# Fitting a helical minibinder to a bacterial tube protein

The starting design is a 94-residue minibinder that lays two helices against its target, a bacterial protein containing the N-terminal domain of a contractile injection system tube protein.

Target: MAWDQQPIKGYLVDADTGERLEFQYNPNSISDEKSTDYATIKIPGMSHPRYQYVAGEPRRIAFKVELFKGPVKQKVDWLRSLQYPEHAGTMLKNAPHRVLLIFGDLYPGVTCIVRQVKARFFGLFDRDNLLPQRAEVDIVLEEYVDRSINWSEVRS

Starting design: NRRIRRLQALIRLYTEIDADLRIDIVEDRRMLAASIRAYEEFAGTDSEEVREERREFIEYLKRSIVASKNNLVLNKRIKRNFREEIARLRRAAQ

Predicted structure:
């Protein structure tokens, strides 16, 4: 008897090409951090400082995915490719591609840059070519927004 | 309008994902049947480690089929939400 038949799939999408990686097992936890930078202003004789808003730090989203179905090395290489720029010959043509994180209602298409991809290969390596059958990949994304966001947009 | 174009692109992306999900359901069902047959056929010769890997993959495929079906339902609602937001943005621009 199974009542846990409702897991939907998450995706990491290359925003430039539309190519995507489907999560084979959804992460069991996601770290989502937003920080704020304030300047602390000391006032002589006062017991507490004043604060001046400087800027918001970009939101960072971190999680782990497990790969075991299909060509594991190729999937890890695809993830790593999101950290490399596009060149035309020896000239830089474009920065690394941005990504869209799709994870149900929690992230219905959040534009990010890829900060880190850290892979660990394991399982029984292929007898003939030593290709791995499993990988765990730690991924760190940083939200990309090309405008300032008002507090009211966050609550709606 | 850039926000509207972004939402339209998301709707197209979700539509492509829906097509993938429909293919996944068909392929996962085929692979599930084949995996069950292999598990039964080689039960006498496979090591316990290999048998456990086959069981794990069988369970993964069962969950994947259910997840794909549920994803199609969710994606329909998410795309509706994007269309509603596009309508709101168009009214705000007059």
């Amino acid at each position: 008897m199974a009542w846990d038949q409702q897991p939907i799939k998450g995706y990491l999408v290359d925003a430039d090409t539309g190519e995507r990686l489907e999560f084979q097992y959804n992460p069991n936890s996601i770290s989502d951090e937003k920080s704020t930078d304030y300047a602390t202003i000391k006032i002589p004789g006062m017991s507490h400082p004043r604060y001046q808003y400087v800027a918001g730090e970009p939101r960072r989203i971190a999680f782990k995915v497990e790969l075991f179905k299909g060509p594991v090395k190729q999937k890890v290489d695809w993830l790593r490719s999101l950290q490399y720029p596009e060149h035309a010959g020896t000239m830089l043509k474009n920065a690394p591609h941005r990504v869209l994180l799709i994870f149900g209602d929690l992230y219905p298409g959040v534009t990010c840059i890829v900060r880190q991809v850290k892979a660990r290969f394991f399982g029984l390596f292929d007898r003939d070519n030593l290709l791995p059958q499993r990988a765990e990949v730690d991924i760190v994304l940083e939200e990309y927004v090309d405008r300032s966001i008002n507090w009211s947009e966050v609550r709606s | 309008n850039r926000r509207i174009r972004r939402l339209q692109a998301l709707i197209r992306l979700y539509t492509e994902i829906d097509a993938d999900l429909r293919i996944d359901i068909v392929e996962d069902r085929r692979m599930l049947a084949a995996s069950i047959r292999a598990y039964e056929e080689f039960a006498g010769t496979d090591s316990e480690e290999v048998r456990e890997e086959r069981r794990e993959f069988i369970e993964y495929l069962k969950r994947s089929i259910v997840a794909s079906k549920n994803n199609l339902v969710l994606n329909k609602r998410i795309k509706r939400n994007f269309r509603e937001e596009i309508a709101r943005l168009r009214r705000a621009a007059q």

On helix 1, binder Leu10, Leu13, Tyr14 and Ile17 cover a patch including target Tyr11, Val13, Leu100 and Ile102, while binder Glu16 and Asp20 pair with target Arg20. Helix 2 follows the target loop from Gln6 to Lys9. Every structure and binding effect described here is computed, not measured.

## 1. L10M+D20L

Problem: Would L10M+D20L be a step backward?

Solution: Yes, predicted binding worsens. Met10 keeps leucine's contact with target Leu100 and adds Gly109, but Leu20 can only rest against target Arg20, where aspartate formed a salt bridge. Binder Glu16 loses its bridge too, and these losses may outweigh the added packing.

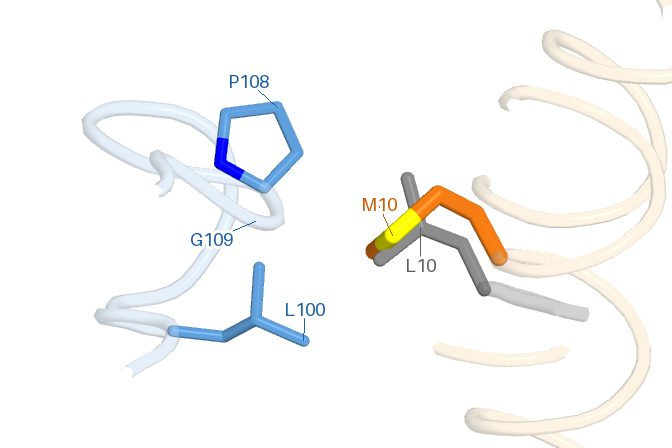
L10M near target Leu100, Pro108 and Gly109, with the old side chain gray, the new one orange and target residues blue. In every panel, a dashed line is a polar contact in that particular model; the text goes by what most predictions agree on, which may be fewer bonds.

## 2. R6L+N71P

Problem: How does R6L+N71P compare with the current lead, still the starting design?

Solution: It is predicted to bind far more weakly. Leu6 merely grazes target Thr111. Pro71 still touches target Ile8 but loses asparagine's hydrogen bond to the Lys9 backbone. Proline also strains helices, making it the likelier cause.

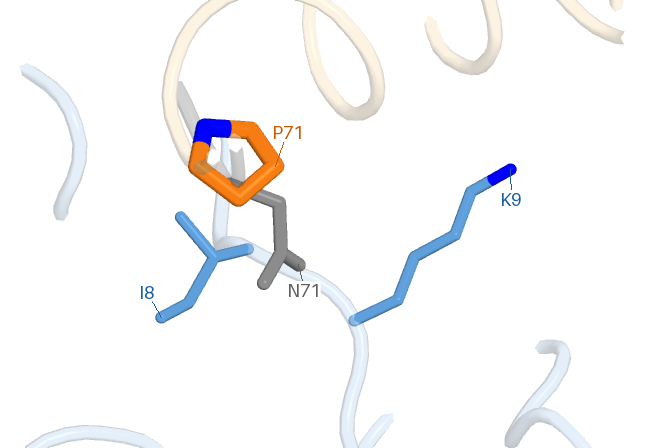
N71P beside target Ile8 and Lys9.

## 3. L10Q+D28K

Problem: After L10Q+D28K, how well does this binder bind?

Solution: Much less well, the prediction says. Gln10 trades packing on target Leu100 for a hydrogen bond to the Pro108 backbone. Lys28 pairs with target Glu22 but brings positive charge near Lys9. Either substitution could be responsible.

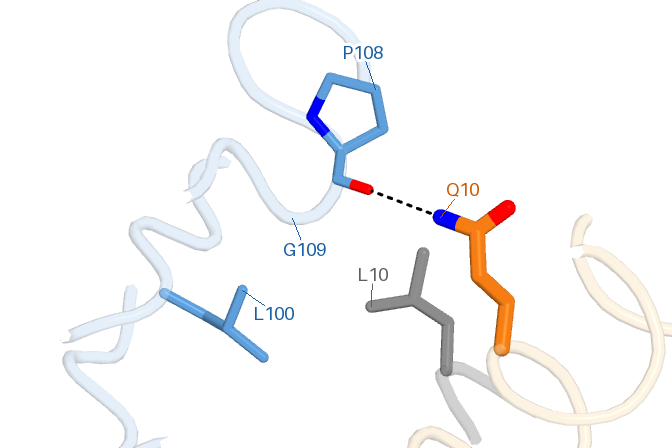
L10Q with target Leu100, Pro108 and Gly109.

## 4. R3E+R30E

Problem: Would R3E+R30E set the binder back?

Solution: No, in the model it is more like standing still. Glu3 removes a possible repulsion with target Arg147, but neither glutamate finds a steady partner. The lead stays.

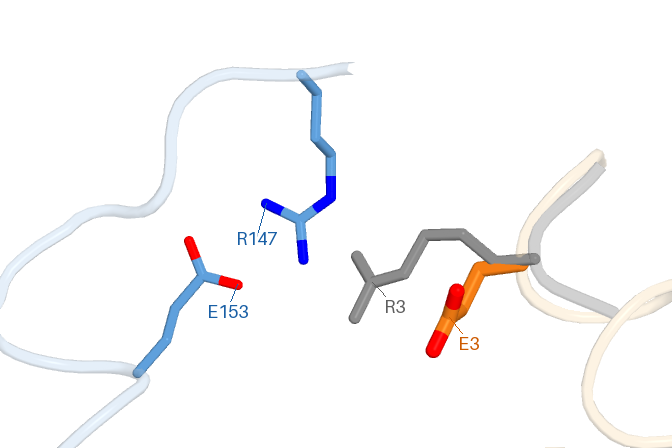
R3E near target Arg147 and Glu153.

## 5. D24E+N81E

Problem: How does D24E+N81E bind relative to the current lead?

Solution: It is predicted to bind more tightly and becomes the lead. Glu24, one carbon longer than aspartate, remains near target Glu22 but now forms a salt bridge with Lys9. That is the more plausible benefit, since Glu81 only adds a like charge near target Asp105.

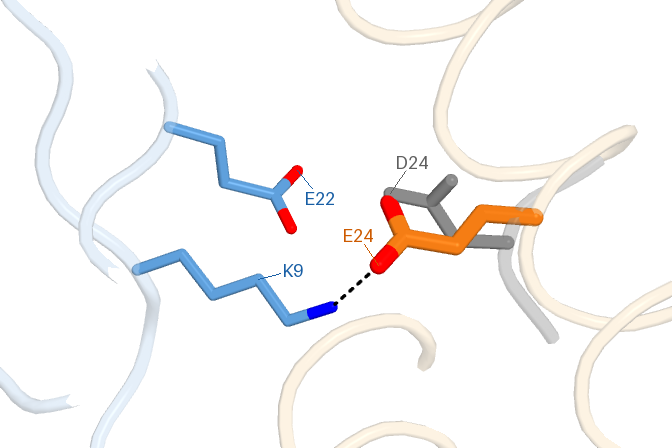
D24E with target Lys9 and Glu22.

## 6. L10T+R63I

Problem: With L10T+R63I, how well does the binder hold on?

Solution: About as well as before, by prediction. In this lead, binder Leu10 only brushes target Pro108 and Gly109, so threonine has little to lose. Ile63 gives up arginine's contact with target Gln6 at no apparent cost.

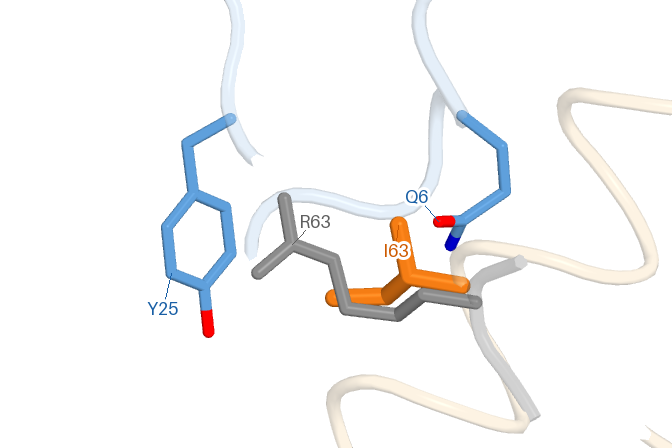
R63I near target Gln6 and Tyr25.

## 7. L10Y+E53K

Problem: Is L10Y+E53K a step backward?

Solution: No, computed binding stays about level. The larger Tyr10 reaches target Leu100 and hydrogen-bonds to the Gly109 backbone, but binder Arg6 loses its own bond there, perhaps an even trade. Lys53 just skims target Leu124 and Gln133.

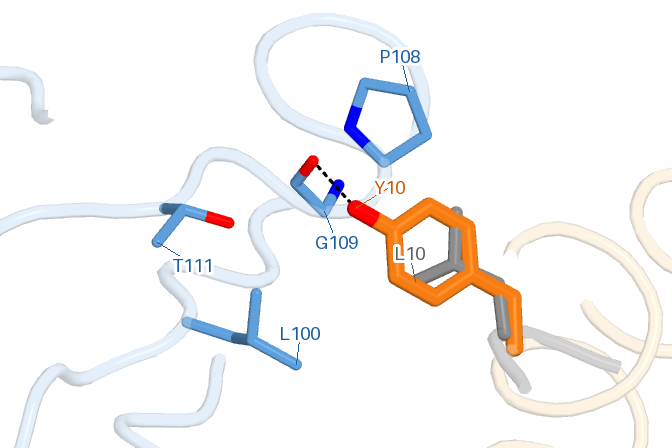
L10Y among target Leu100, Pro108, Gly109 and Thr111.

## 8. R63K+N70S

Problem: How does the R63K+N70S mutant compare with the current lead?

Solution: Its expected binding is much the same. Lys63 lies against target Gln6 as arginine does, and Ser70, like asparagine, hardly reaches target Ile8.

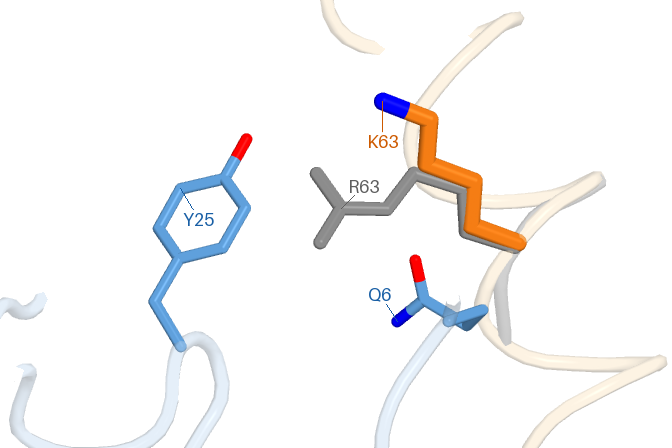
R63K near target Gln6 and Tyr25.

## 9. E53A+L74I

Problem: After E53A+L74I, how well does this binder bind?

Solution: Probably better, according to the model, and both substitutions carry forward. Binder position 53 has no steady partner before or after, and Ile74 sits against target Ile8 as leucine does. The contacts do not explain the gain.

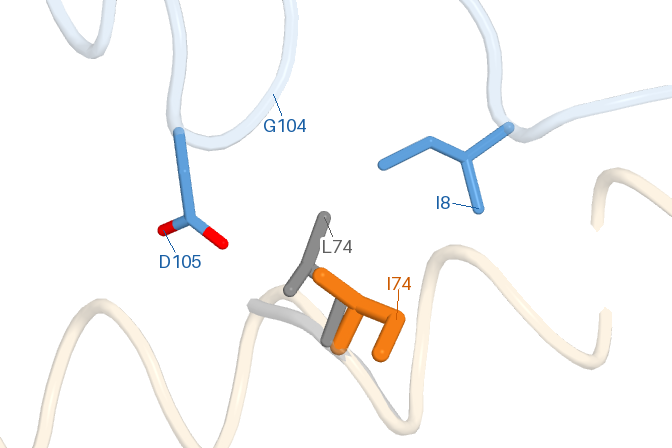
L74I with target Ile8, Gly104 and Asp105.

## 10. N71T+I78T

Problem: Would N71T+I78T be a step backward?

Solution: No, it is a predicted step forward and the new lead. Thr71 preserves asparagine's packing on target Ile8 and hydrogen bond to the Lys9 backbone, while Thr78 stays at the fringe by target Asp105. Binder Val66 and Asn70 now engage target Gln6, and binder Glu49 meets target Leu124. Helix 2 may be better seated, although its Tyr60 leaves target Phe68.

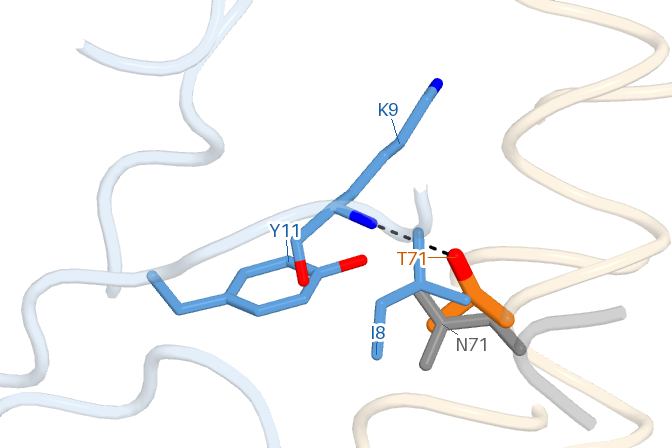
N71T beside target Ile8, Lys9 and Tyr11.

## 11. T71N+I74L

Problem: How does T71N+I74L, which restores two starting residues, compare with the current lead?

Solution: It binds more weakly in the model. Both positions keep their partners, but binder Asn70 loses its bond to target Gln6, and binder Glu24 loses a salt bridge the lead makes with target Lys69. Threonine and isoleucine branch close to the backbone, and one or both may help position the helix.

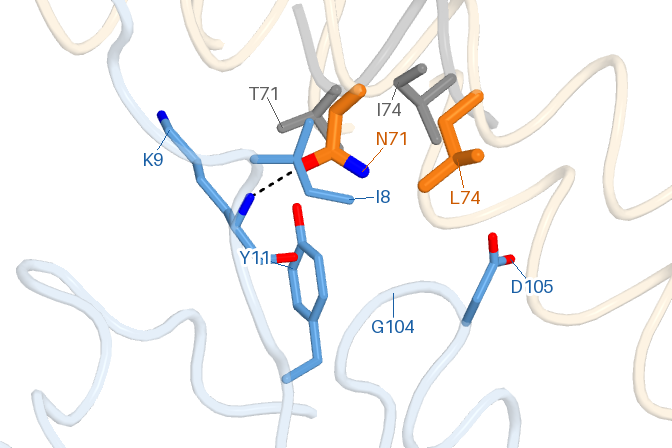
T71N+I74L with target Ile8, Lys9, Tyr11, Gly104 and Asp105.

## 12. A53Y+S64D

Problem: Once A53Y+S64D is in place, how well does the binder bind?

Solution: Probably about as well as before, the model suggests. Tyr53 packs against target Phe68, Leu124 and Gln133, which alanine only grazes. Asp64 replaces a hydrogen bond to target Lys9 with salt bridges to Lys9 and Lys69, but nearby Glu22 may repel it. The lead is unchanged.

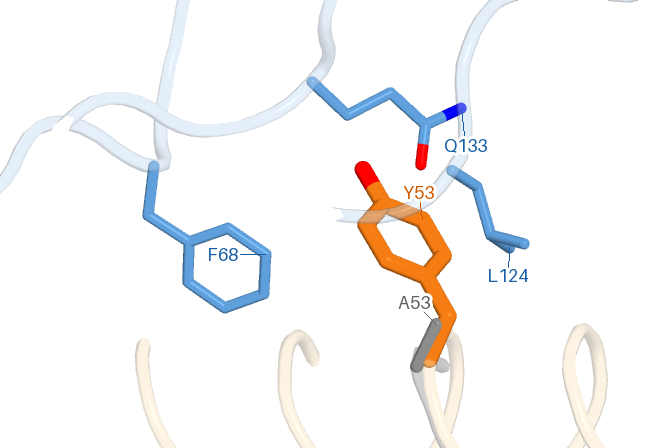
A53Y with target Phe68, Leu124 and Gln133.

## 13. E16R+E24H

Problem: Would E16R+E24H cost the binder ground?

Solution: Yes, predicted binding declines. Arg16 puts a like charge beside target Arg20 in place of a salt bridge. His24 hydrogen-bonds to target Glu22 but loses the bridges to Lys9 and Lys69. Both remove acids facing positive charge, which probably explains the drop.

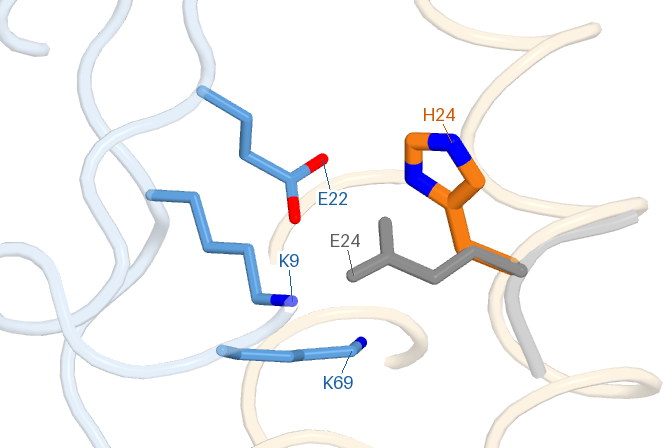
E24H with target Lys9, Glu22 and Lys69.

## 14. L10F+E16P

Problem: How does L10F+E16P bind compared with the current lead?

Solution: More weakly, by prediction. Phe10 settles against target Gly109, while Pro16 forfeits the salt bridge to target Arg20. Binder Tyr14 also loses its hold on target Ile102 and Pro108, possibly because proline distorts helix 1.

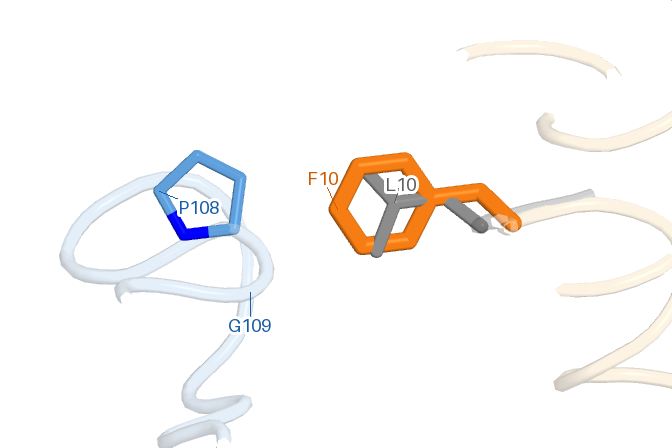
L10F near target Pro108 and Gly109.

## 15. Y14I+E24Q

Problem: After Y14I+E24Q, how well does this binder bind?

Solution: Far less well, the model predicts. The shorter Ile14 replaces neither tyrosine's packing on target Ile102 nor its hydrogen bond to the Pro108 backbone. Neutral Gln24 bonds to target Glu22 but gives up both lysine salt bridges. The two losses may compound.

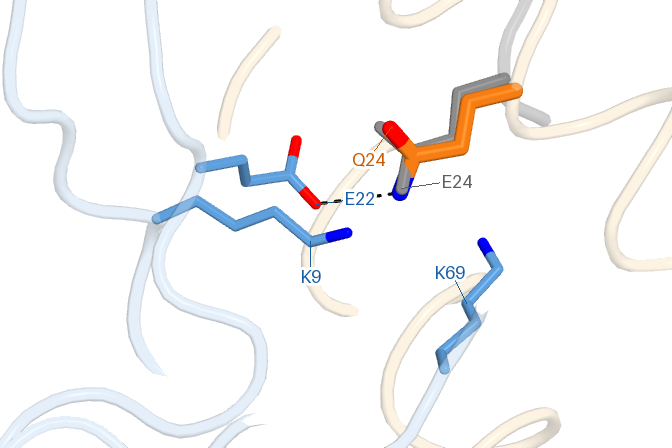
E24Q with target Lys9, Glu22 and Lys69.

## 16. E16D+E24H

Problem: Would E16D+E24H be a step backward?

Solution: Yes, modelled binding worsens. Asp16 keeps its charge but scarcely reaches target Arg20, suggesting that length matters too. His24 again exchanges the bridges to target Lys9 and Lys69 for a hydrogen bond to Glu22.

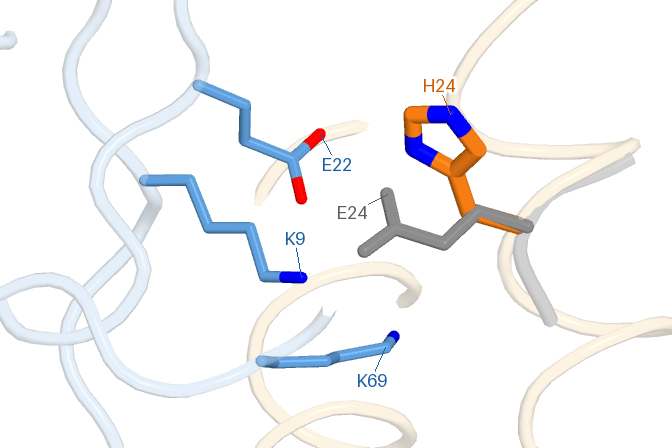
E24H beside target Lys9, Glu22 and Lys69.

## 17. A67I+T71I

Problem: How does A67I+T71I compare with the current lead?

Solution: It is predicted to bind far more weakly. Ile67 extends alanine's contact with target Lys9 to Pro7 and Ile8, but Ile71 has no hydroxyl to bond to the Lys9 backbone. Binder Arg63, Val66 and Asn70 all release target Gln6, as though the bulk pushes helix and loop apart.

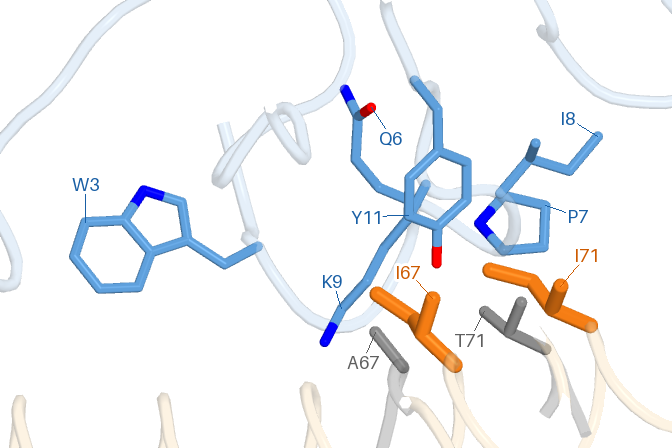
A67I+T71I with target Trp3, Gln6, Pro7, Ile8, Lys9 and Tyr11.

## 18. R2M+E56D

Problem: After R2M+E56D, how well does this binder bind?

Solution: About as well as before, in the model. Met2 drops both an attraction to target Asp146 and a repulsion with Arg147. The shorter Asp56 loses contact with target Phe68 and Arg134. These interactions appear dispensable, and the lead stays.

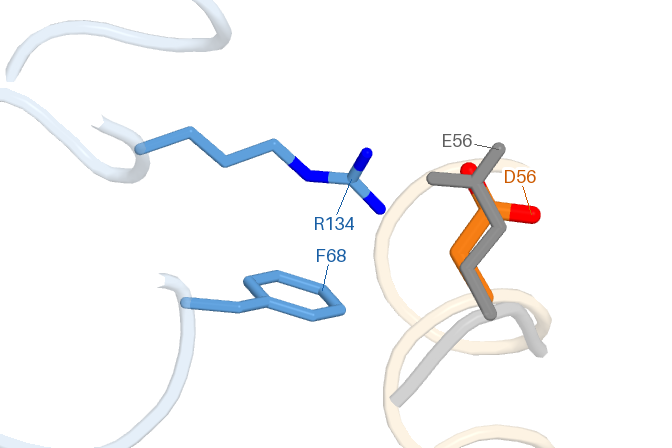
E56D near target Phe68 and Arg134.

## What this target wants

The best design is mutant 10, carrying D24E+E53A+N71T+L74I+I78T+N81E. Its modelled interface is confident, and it is predicted to bind far better than the start.

Final design: NRRIRRLQALIRLYTEIDADLRIEIVEDRRMLAASIRAYEEFAGTDSEEVREARREFIEYLKRSIVASKNTLVINKRTKREFREEIARLRRAAQ

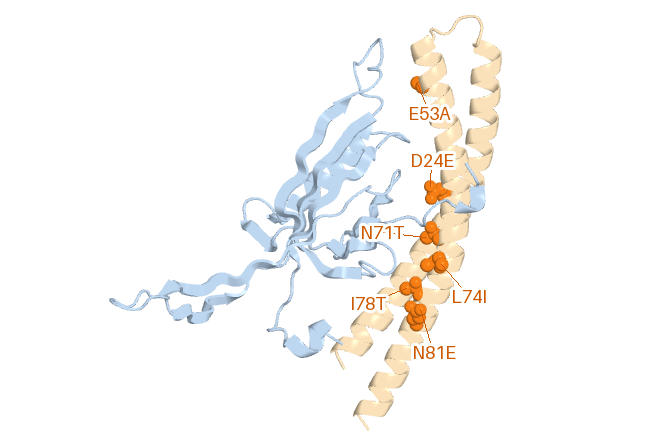
The final complex, with the target pale blue, the binder pale orange and side chains that differ from the start as orange spheres.

Substitutions came in pairs, so each position's role is inferred. On binder helix 1, the predictions favor Tyr14 for reaching target Ile102 and the Pro108 backbone, with hydrophobic Leu13 and Ile17 alongside. They also favor acids facing the target's positive charges: binder Glu16 and Asp20 at target Arg20, and binder Glu24 and Asp28 in the region of target Lys9 and Lys69.

On helix 2, they favor a close fit to the target's Gln6 to Lys9 loop: a small residue at binder position 67, a hydrogen-bonding threonine at 71 and isoleucine at 74. Binder Phe57 and Tyr60 pack around target Lys69, though neither was varied.

Binder positions 2, 3, 53, 56 and 63 look more tolerant, and extra contacts alone do not ensure a predicted gain. The predictions argue against proline within the helices, bulk against the loop, and removing or shortening the acids that reach target Arg20, Lys9 and Lys69.